# Antibody side chains against the charged strands of a MaoC-like protein

An exposed set of β-strands that mixes charged and nonpolar side chains poses a chemical problem: a binder must cover the nonpolar surface without leaving nearby charges stripped of water and unpaired. The site examined here, on a MaoC-like domain-containing protein from Actinomycetes, was of this kind. The binder was an antibody Fv, made of heavy-chain (HC) and light-chain (LC) variable domains. All structures and binding outcomes below came from computation, and none from experiment.

Target sequence: MSTSEITPGYTIPSFVVDPVDGEHIRQIALILDDPNPIHFDLHAVAAAGMGDREINQGGSTMAYIIDMITSWAGTRSALQRIKCRFRDNVRAGDVVTAGGTVLEVTGGGDNRRALCEVWVDRGDGTRVIDGTVVVAIPEE

Starting design: VH: QVQLVQSGAEVKKPGASVKVSCKAFGYTFTEYFLHWVRQAPGQGLEWVGWIIPSNGGTRYAQKFQGRVTMTRDTSISTAYMELSRLRSDDTAVYYCARNEIFLLDNYLDYWGQGTMVTVSS VL: DIQMTQSPSSVSASVGDRVTIACQASQSVDEGLNWYQQRPGKAPQLLIYKASTLASGVPSRFSGSGSGTDFTLTINSLQPEDFATYYCQQDWSLDWTFGGGTKLEIK

A model of the two together, with the target as the first chain:
Amino acid sequence: MSTSEITPGYTIPSFVVDPVDGEHIRQIALILDDPNPIHFDLHAVAAAGMGDREINQGGSTMAYIIDMITSWAGTRSALQRIKCRFRDNVRAGDVVTAGGTVLEVTGGGDNRRALCEVWVDRGDGTRVIDGTVVVAIPEE
Amino acid sequence: QVQLVQSGAEVKKPGASVKVSCKAFGYTFTEYFLHWVRQAPGQGLEWVGWIIPSNGGTRYAQKFQGRVTMTRDTSISTAYMELSRLRSDDTAVYYCARNEIFLLDNYLDYWGQGTMVTVSS
Amino acid sequence: DIQMTQSPSSVSASVGDRVTIACQASQSVDEGLNWYQQRPGKAPQLLIYKASTLASGVPSRFSGSGSGTDFTLTINSLQPEDFATYYCQQDWSLDWTFGGGTKLEIK
Repeated sequence: MSTSEITPGYTIPSFVVDPVDGEHIRQIALILDDPNPIHFDLHAVAAAGMGDREINQGGSTMAYIIDMITSWAGTRSALQRIKCRFRDNVRAGDVVTAGGTVLEVTGGGDNRRALCEVWVDRGDGTRVIDGTVVVAIPEE
Repeated sequence: QVQLVQSGAEVKKPGASVKVSCKAFGYTFTEYFLHWVRQAPGQGLEWVGWIIPSNGGTRYAQKFQGRVTMTRDTSISTAYMELSRLRSDDTAVYYCARNEIFLLDNYLDYWGQGTMVTVSS
Repeated sequence: DIQMTQSPSSVSASVGDRVTIACQASQSVDEGLNWYQQRPGKAPQLLIYKASTLASGVPSRFSGSGSGTDFTLTINSLQPEDFATYYCQQDWSLDWTFGGGTKLEIK
């Protein structure tokens, strides 16, 4: 990924899970053991593997945003800050898509960062989470 | 000392447009969102929208979509809000206020003095 | 939009009293709630952010509490300069909304 292309208005490559299942929830929990996943409750992710709608909304739904950022930035530590609102549930069998856009870029060199608006949508068009993130995008 | 200084009061007729300015002092203008908030006489506060000064990106409250335009001139550290097709219920004090872009703790720590816009026939 | 409901709309109290003002969100805003004071004829000023953190220079007689949907602003030992209108504001969504205000009159 060329970080010079990352400017305000940039569309973050989407991250699709089709369909959500217990293995995907467990794999996301393992990813979220990365140092400093901000405000992520690992106990909520582990409990989501029990198949209840309320359990999946918290940790598992935020994890899709984290997966999108990790795939985009190429490293799990690039996510510096996250603030999200949970709006609806995700269950096993759903198709979900994480997306985002860059609102602003600041800094340079190793300190270059992006403020992004982010979301996750269910296949029926329902917004299940939205928020903002700060992502490290150091110059190559 | 951080300061936001707004343009003077305006009297307009229905159907006209108004453009209010907000000049920033004492801080790096491009490091903060610039918000606009209005207050009709005897009423509460109503968020209008924000602009990102460095790139001109905006977000408007749904109520104002299609009637408000926010712009800025970074060379003079000044933001502008233009409201078109004015109605009598647009009579209000319009405040600008700032919010730091990268902290995600989203509050308005400094406000301009307000600009009274009166819309009357 | 997340609707913010303040109560009471007005309150009269004496210097030295303890006053509590409530703010309720139509859906959870976690700790994304700020309080502002507006003295008559003046612009609003930040009092509290992140539900409970005092802004710089705000006297310790002010405090905020709550999370989710129910929040309170408390003024311990009311002073004459506290005559003002108080607004809550949610910052949880990018479409910010304010409460309707609580006018505090000092007897």

Numbering is sequential along each chain and follows no antibody scheme. In the starting model, the HC loops lay mainly over target L103, E104, L115 and their neighbours, while CDR-L3 met target K83 through R85, E117 and T132. Each variant was made from the best design so far and compared with it.

## LC L94→K

The LC L94→K variant was predicted to bind far worse and was dropped. In CDR-L3, the leucine had rested against target E117 and T132; with lysine, the antibody could not be placed reliably on the target. A lysine near a glutamate might suggest a salt bridge, but the result implied that nonpolar packing mattered more here.

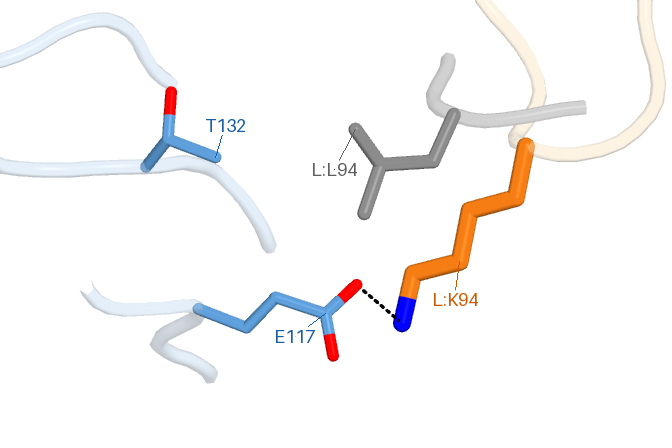
LC L94→K, with the old side chain in gray, the new one in orange, and target E117 and T132 in blue. Only one of the repeated predictions is pictured each time, with dashes for its possible hydrogen bonds; only those that persist from model to model count as bonds in the text.

## HC L104→F

Predicted binding was essentially unchanged by HC L104→F, so leucine stayed. This CDR-H3 residue had contacted target R81, I82 and V134 and made a backbone hydrogen bond to K83. Phenylalanine preserved these interactions and added packing against target K83, L115, T132 and V133. There was evidently room for a ring, but the wider contact brought no advantage.

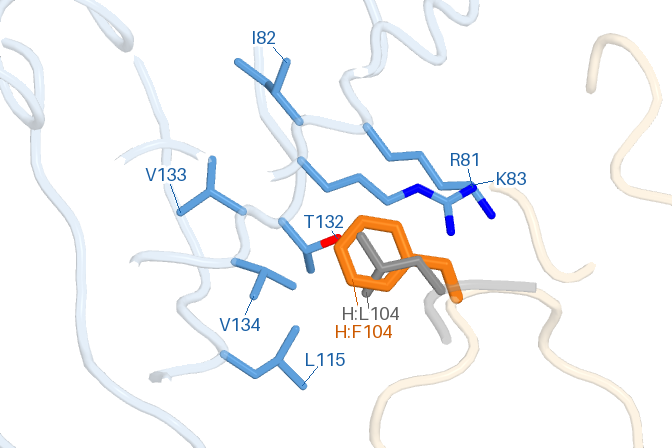
HC L104→F among target R81, I82, K83, L115 and T132 through V134.

## HC F102→W

With HC F102→W, the design was predicted to bind worse, and the edit was discarded. The CDR-H3 phenylalanine had occupied a broad patch formed by target E104, T106, R113, A114, L115 and V134. Tryptophan left the binding geometry uncertain, possibly because its larger ring system did not fit the same space.

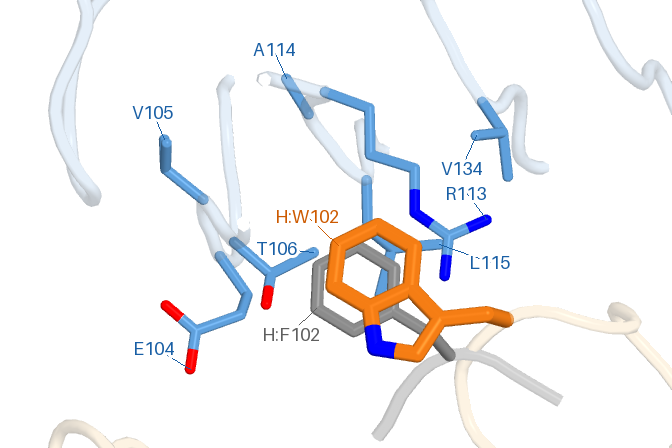
HC F102→W beside target E104 through T106, R113 through L115, and V134.

## HC F33→L

HC F33→L gave a variant predicted to bind much worse, which was not kept. The CDR-H1 phenylalanine had leaned on target L115, and no dependable complex emerged with leucine. Since both side chains are hydrophobic, the ring's reach or flat shape probably mattered, either at the target surface or in supporting neighbouring loops.

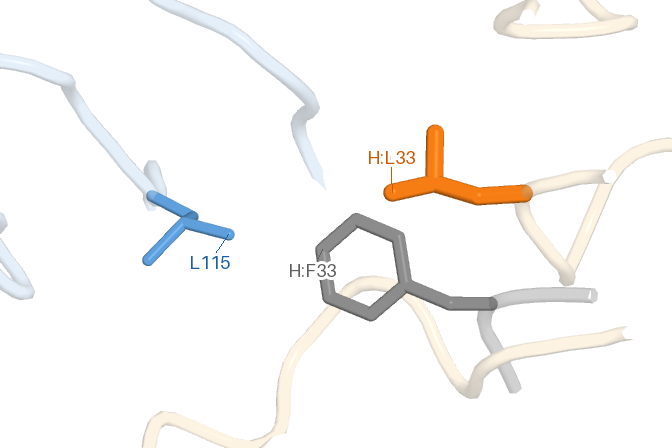
HC F33→L next to target L115.

## HC F102→L

The HC F102→L variant was predicted to bind far worse, and phenylalanine was retained. Its packing across the patch around target T106, L115 and V134 gave way to a poorly defined complex. A larger aromatic and a smaller aliphatic residue had now both fallen short, suggesting a close match between this patch and a phenyl ring.

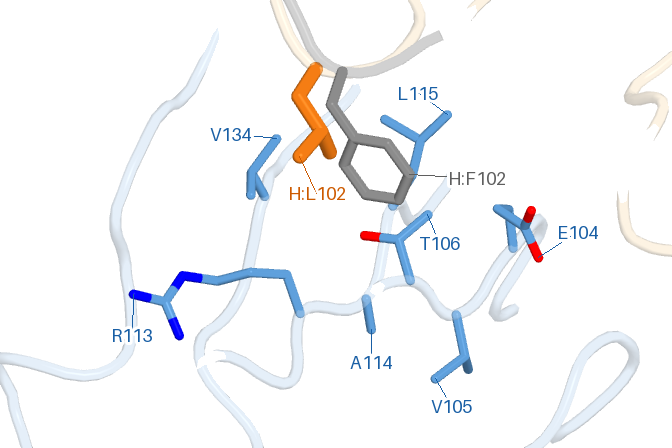
HC F102→L with target E104 through T106, R113 through L115, and V134.

## HC N55→E

A large loss in predicted binding followed HC N55→E, which was set aside. The CDR-H2 asparagine had touched target P8 and hydrogen-bonded to both E104 and the backbone of target L103. The glutamate variant had no trustworthy bound arrangement. A carboxylate cannot donate hydrogen bonds as an amide does, and it may also have repelled target E104.

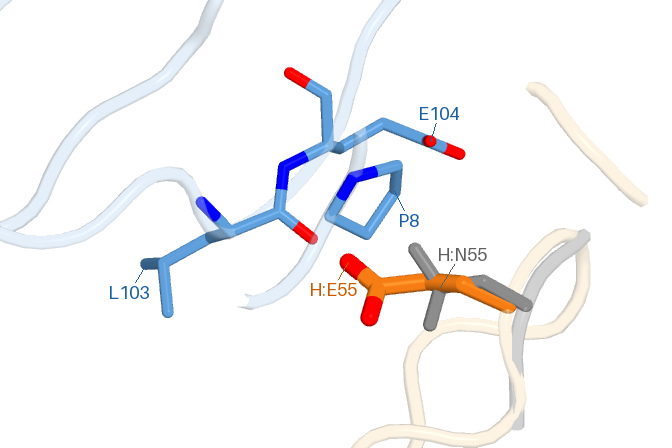
HC N55→E, superimposed on the earlier design's pose, with target P8, L103 and E104.

## HC N55→K

HC N55→K was also predicted to bind far worse and was rejected. The model no longer settled on a complex, so nothing could be identified as replacing the asparagine's contacts with target P8, L103 and E104. That both charges fared badly pointed to the short amide's size and hydrogen-bond geometry as the likely requirement.

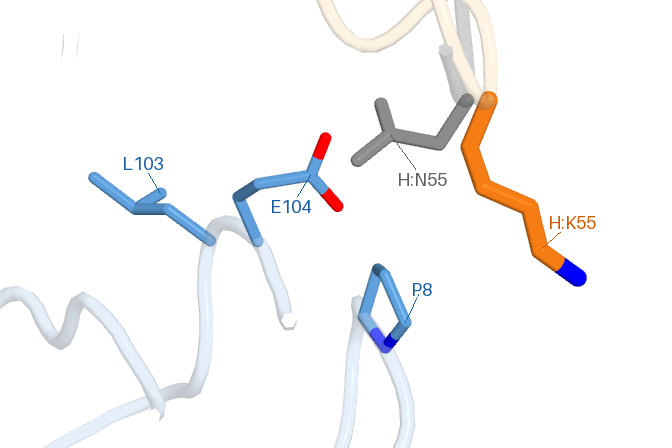
HC N55→K, overlaid on the earlier design's pose, near target P8, L103 and E104.

## LC W92→L

The LC W92→L variant was predicted to bind better and became the best design so far. At this CDR-L3 position, leucine lay against target K83, C84 and R85, just as tryptophan had, so the contact partners did not explain the gain. The smaller side chain may have fitted more easily along the aliphatic stems of the lysine and arginine.

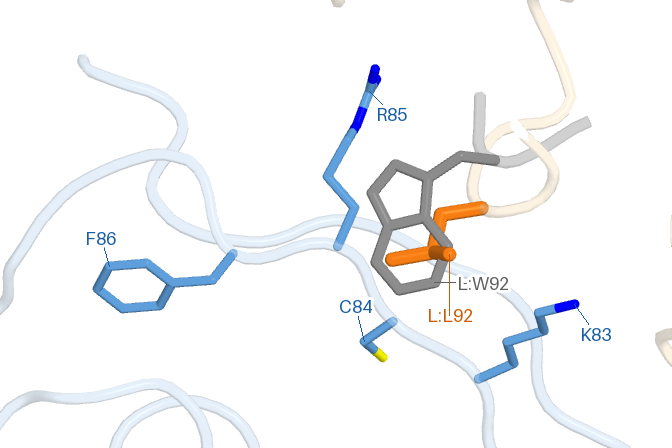
LC W92→L against target K83, C84, R85 and F86.

## HC L103→I

HC L103→I made no appreciable difference to predicted binding and was not adopted. In the best design so far, this CDR-H3 leucine only grazed target R81, whereas isoleucine formed a backbone hydrogen bond to it. Neither that bond nor the shifted branch point appeared sufficient to change the outcome.

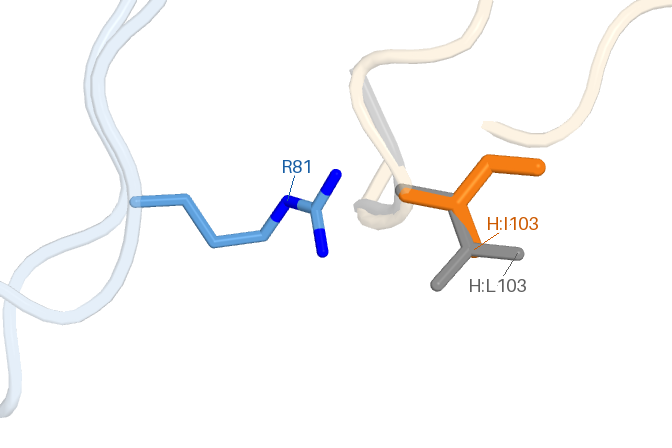
HC L103→I beside target R81.

## HC I52→T

After HC I52→T, the antibody was predicted to bind much worse, so isoleucine remained. It had packed from CDR-H2 against target L103 and E104, while the threonine variant could not be positioned with confidence. Threonine keeps the β-branch but is shorter and carries a hydroxyl, which probably made it a poor cover for the target leucine.

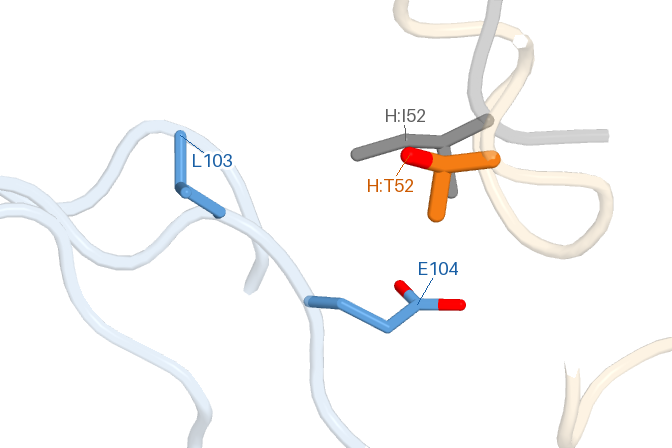
HC I52→T facing target L103 and E104.

## LC E31→S

The LC E31→S variant was predicted to bind about as well as the best design so far and was not carried forward. Neither residue at this CDR-L1 position made a persistent target contact, consistent with the charge being dispensable. Elsewhere, LC L92 lost its contact with target C84, at no evident net cost.

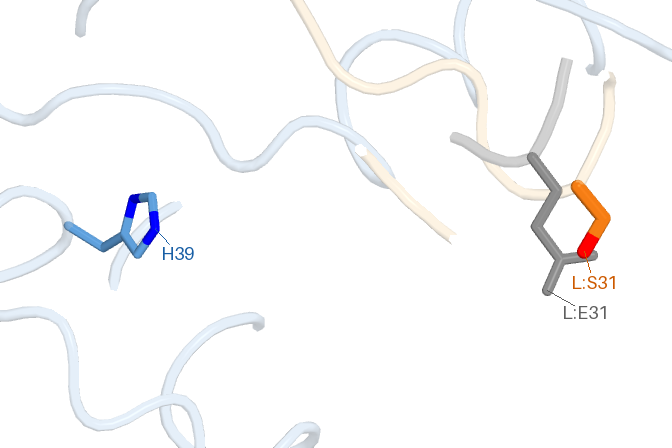
LC E31→S shown with target H39.

## HC L103→G

With HC L103→G, the design was predicted to bind better, and this edit was carried forward alongside LC W92→L. Where leucine had only brushed target R81, glycine made a backbone hydrogen bond to it. The adjacent HC L104 meanwhile lost its packing against target R81 and I82 and its backbone hydrogen bond to K83.

Isoleucine had also bonded to target R81 without benefit, so that bond alone was an unlikely explanation. Glycine lacks a side chain and permits unusual backbone angles, which may have let CDR-H3 settle more comfortably.

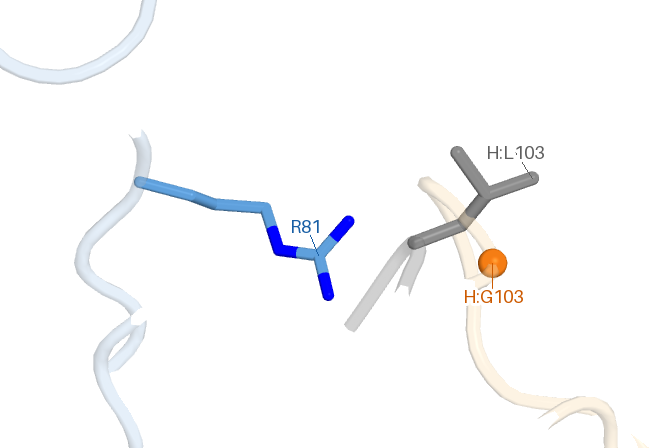
HC L103→G next to target R81.

## HC N55→Y

HC N55→Y produced a variant predicted to bind far worse, and it went no further. In the best design so far, the asparagine contacted target P8 and hydrogen-bonded to the backbone of target L103. Tyrosine yielded no reliable placement. Like glutamate and lysine, it is longer than asparagine, reinforcing the inference that a compact polar group suited this position.

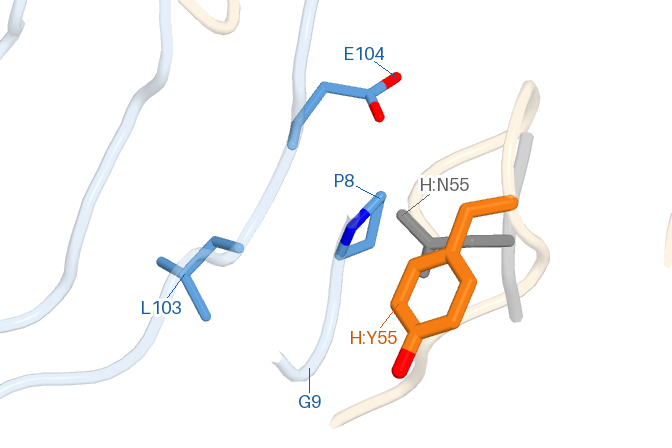
HC N55→Y near target P8, G9, L103 and E104.

## HC G103→Y

The HC G103→Y variant was predicted to bind worse, leaving glycine in place. The backbone hydrogen bond to target R81 disappeared, and tyrosine found no lasting contact of its own. HC L104 regained its packing against target R81 and I82 and its backbone bond to K83, but these did not compensate. A small, flexible residue at HC position 103 seemed more valuable than those neighbouring contacts.

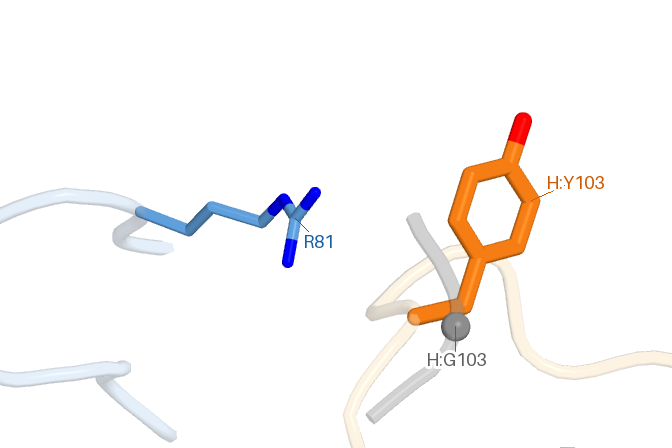
HC G103→Y alongside target R81.

## LC G32→Y

LC G32→Y was predicted to bind better and joined the retained edits in the best design so far. The CDR-L1 glycine had made no stable contact, whereas tyrosine reached target K83. Elsewhere, HC W50 came to rest on target L103 and LC D91 gained a backbone hydrogen bond to target K83, while LC I2 lost contact with target R85.

An aromatic ring can lie along a lysine's methylene chain and interact favorably with its charge. This plausibly contributed, although the accompanying shifts may have mattered too.

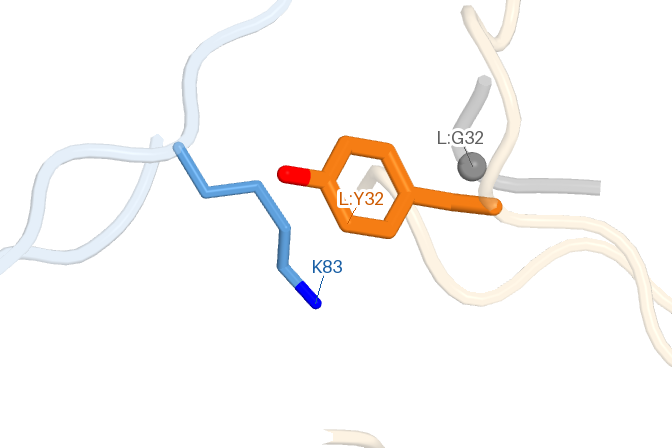
LC G32→Y beside target K83.

## HC L104→E

Predicted binding stayed about level with HC L104→E, and the edit was not retained. By this stage, the leucine engaged the target only through a backbone hydrogen bond to R81. Glutamate made just glancing contact with that arginine and formed no salt bridge. Together with the earlier phenylalanine variant, this suggested that the position was tolerant of quite different side chains.

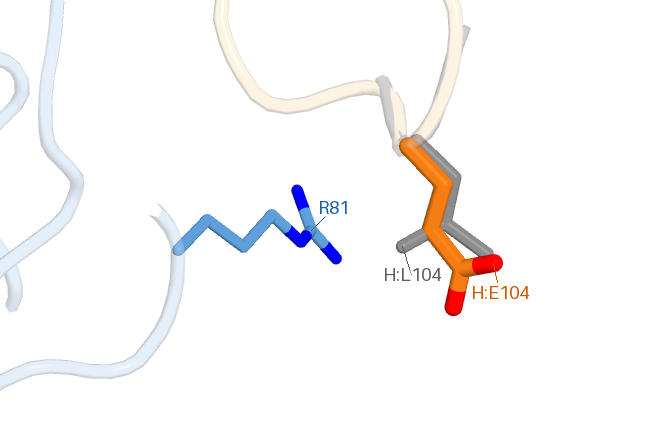
HC L104→E with target R81.

## LC G32→Y / LC W92→L / HC L103→G

The best design overall combined LC G32→Y / LC W92→L / HC L103→G. It was predicted to bind far better than the starting design, and its interface was modelled with confidence.

Final design: VH: QVQLVQSGAEVKKPGASVKVSCKAFGYTFTEYFLHWVRQAPGQGLEWVGWIIPSNGGTRYAQKFQGRVTMTRDTSISTAYMELSRLRSDDTAVYYCARNEIFGLDNYLDYWGQGTMVTVSS VL: DIQMTQSPSSVSASVGDRVTIACQASQSVDEYLNWYQQRPGKAPQLLIYKASTLASGVPSRFSGSGSGTDFTLTINSLQPEDFATYYCQQDLSLDWTFGGGTKLEIK

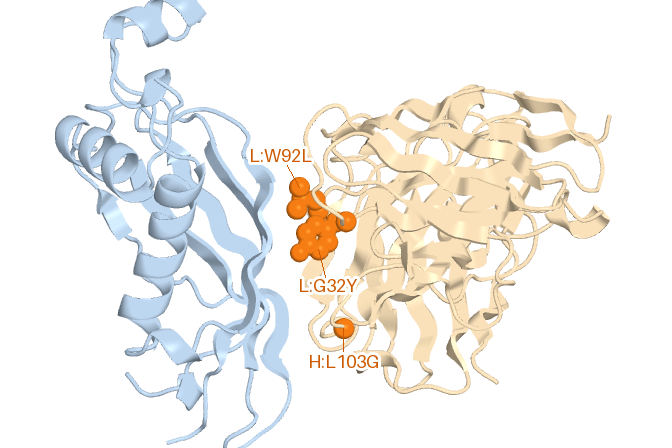
The whole final complex, with the target in pale blue, the binder in pale orange, and side chains that differ from the start as orange spheres.

On the HC side, the predictions favored closely fitted hydrophobic residues: phenylalanine at HC 102 across the patch around target T106, L115 and V134, phenylalanine at HC 33 on target L115, and isoleucine at HC 52 over target L103 and E104. Beside these, they favored the short amide of HC N55, hydrogen-bonded to target E104 and the target L103 backbone. Glycine was preferred at HC 103, where CDR-H3 met target R81 through its backbone. The final model also paired HC S54 with target E104 and HC R59 with target E117, though neither position was varied.

On the LC side, they favored tyrosine at LC 32 and leucine at LC 92 around target K83, whose charge was paired by LC D91, together with leucine at LC 94 against target E117 and T132. HC 104 and LC 31 were indifferent to the substitutions tried.

The predictions argued against resizing the ring at HC 102, removing it at HC 33, lengthening HC 55, placing a bulky aromatic at HC 103, or trading the nonpolar residues at HC 52 and LC 94 for polar or charged ones. Simply placing an opposite charge near a charged target residue never improved predicted binding; fitted packing and preserved hydrogen-bond geometry appeared to be the better guides on this surface.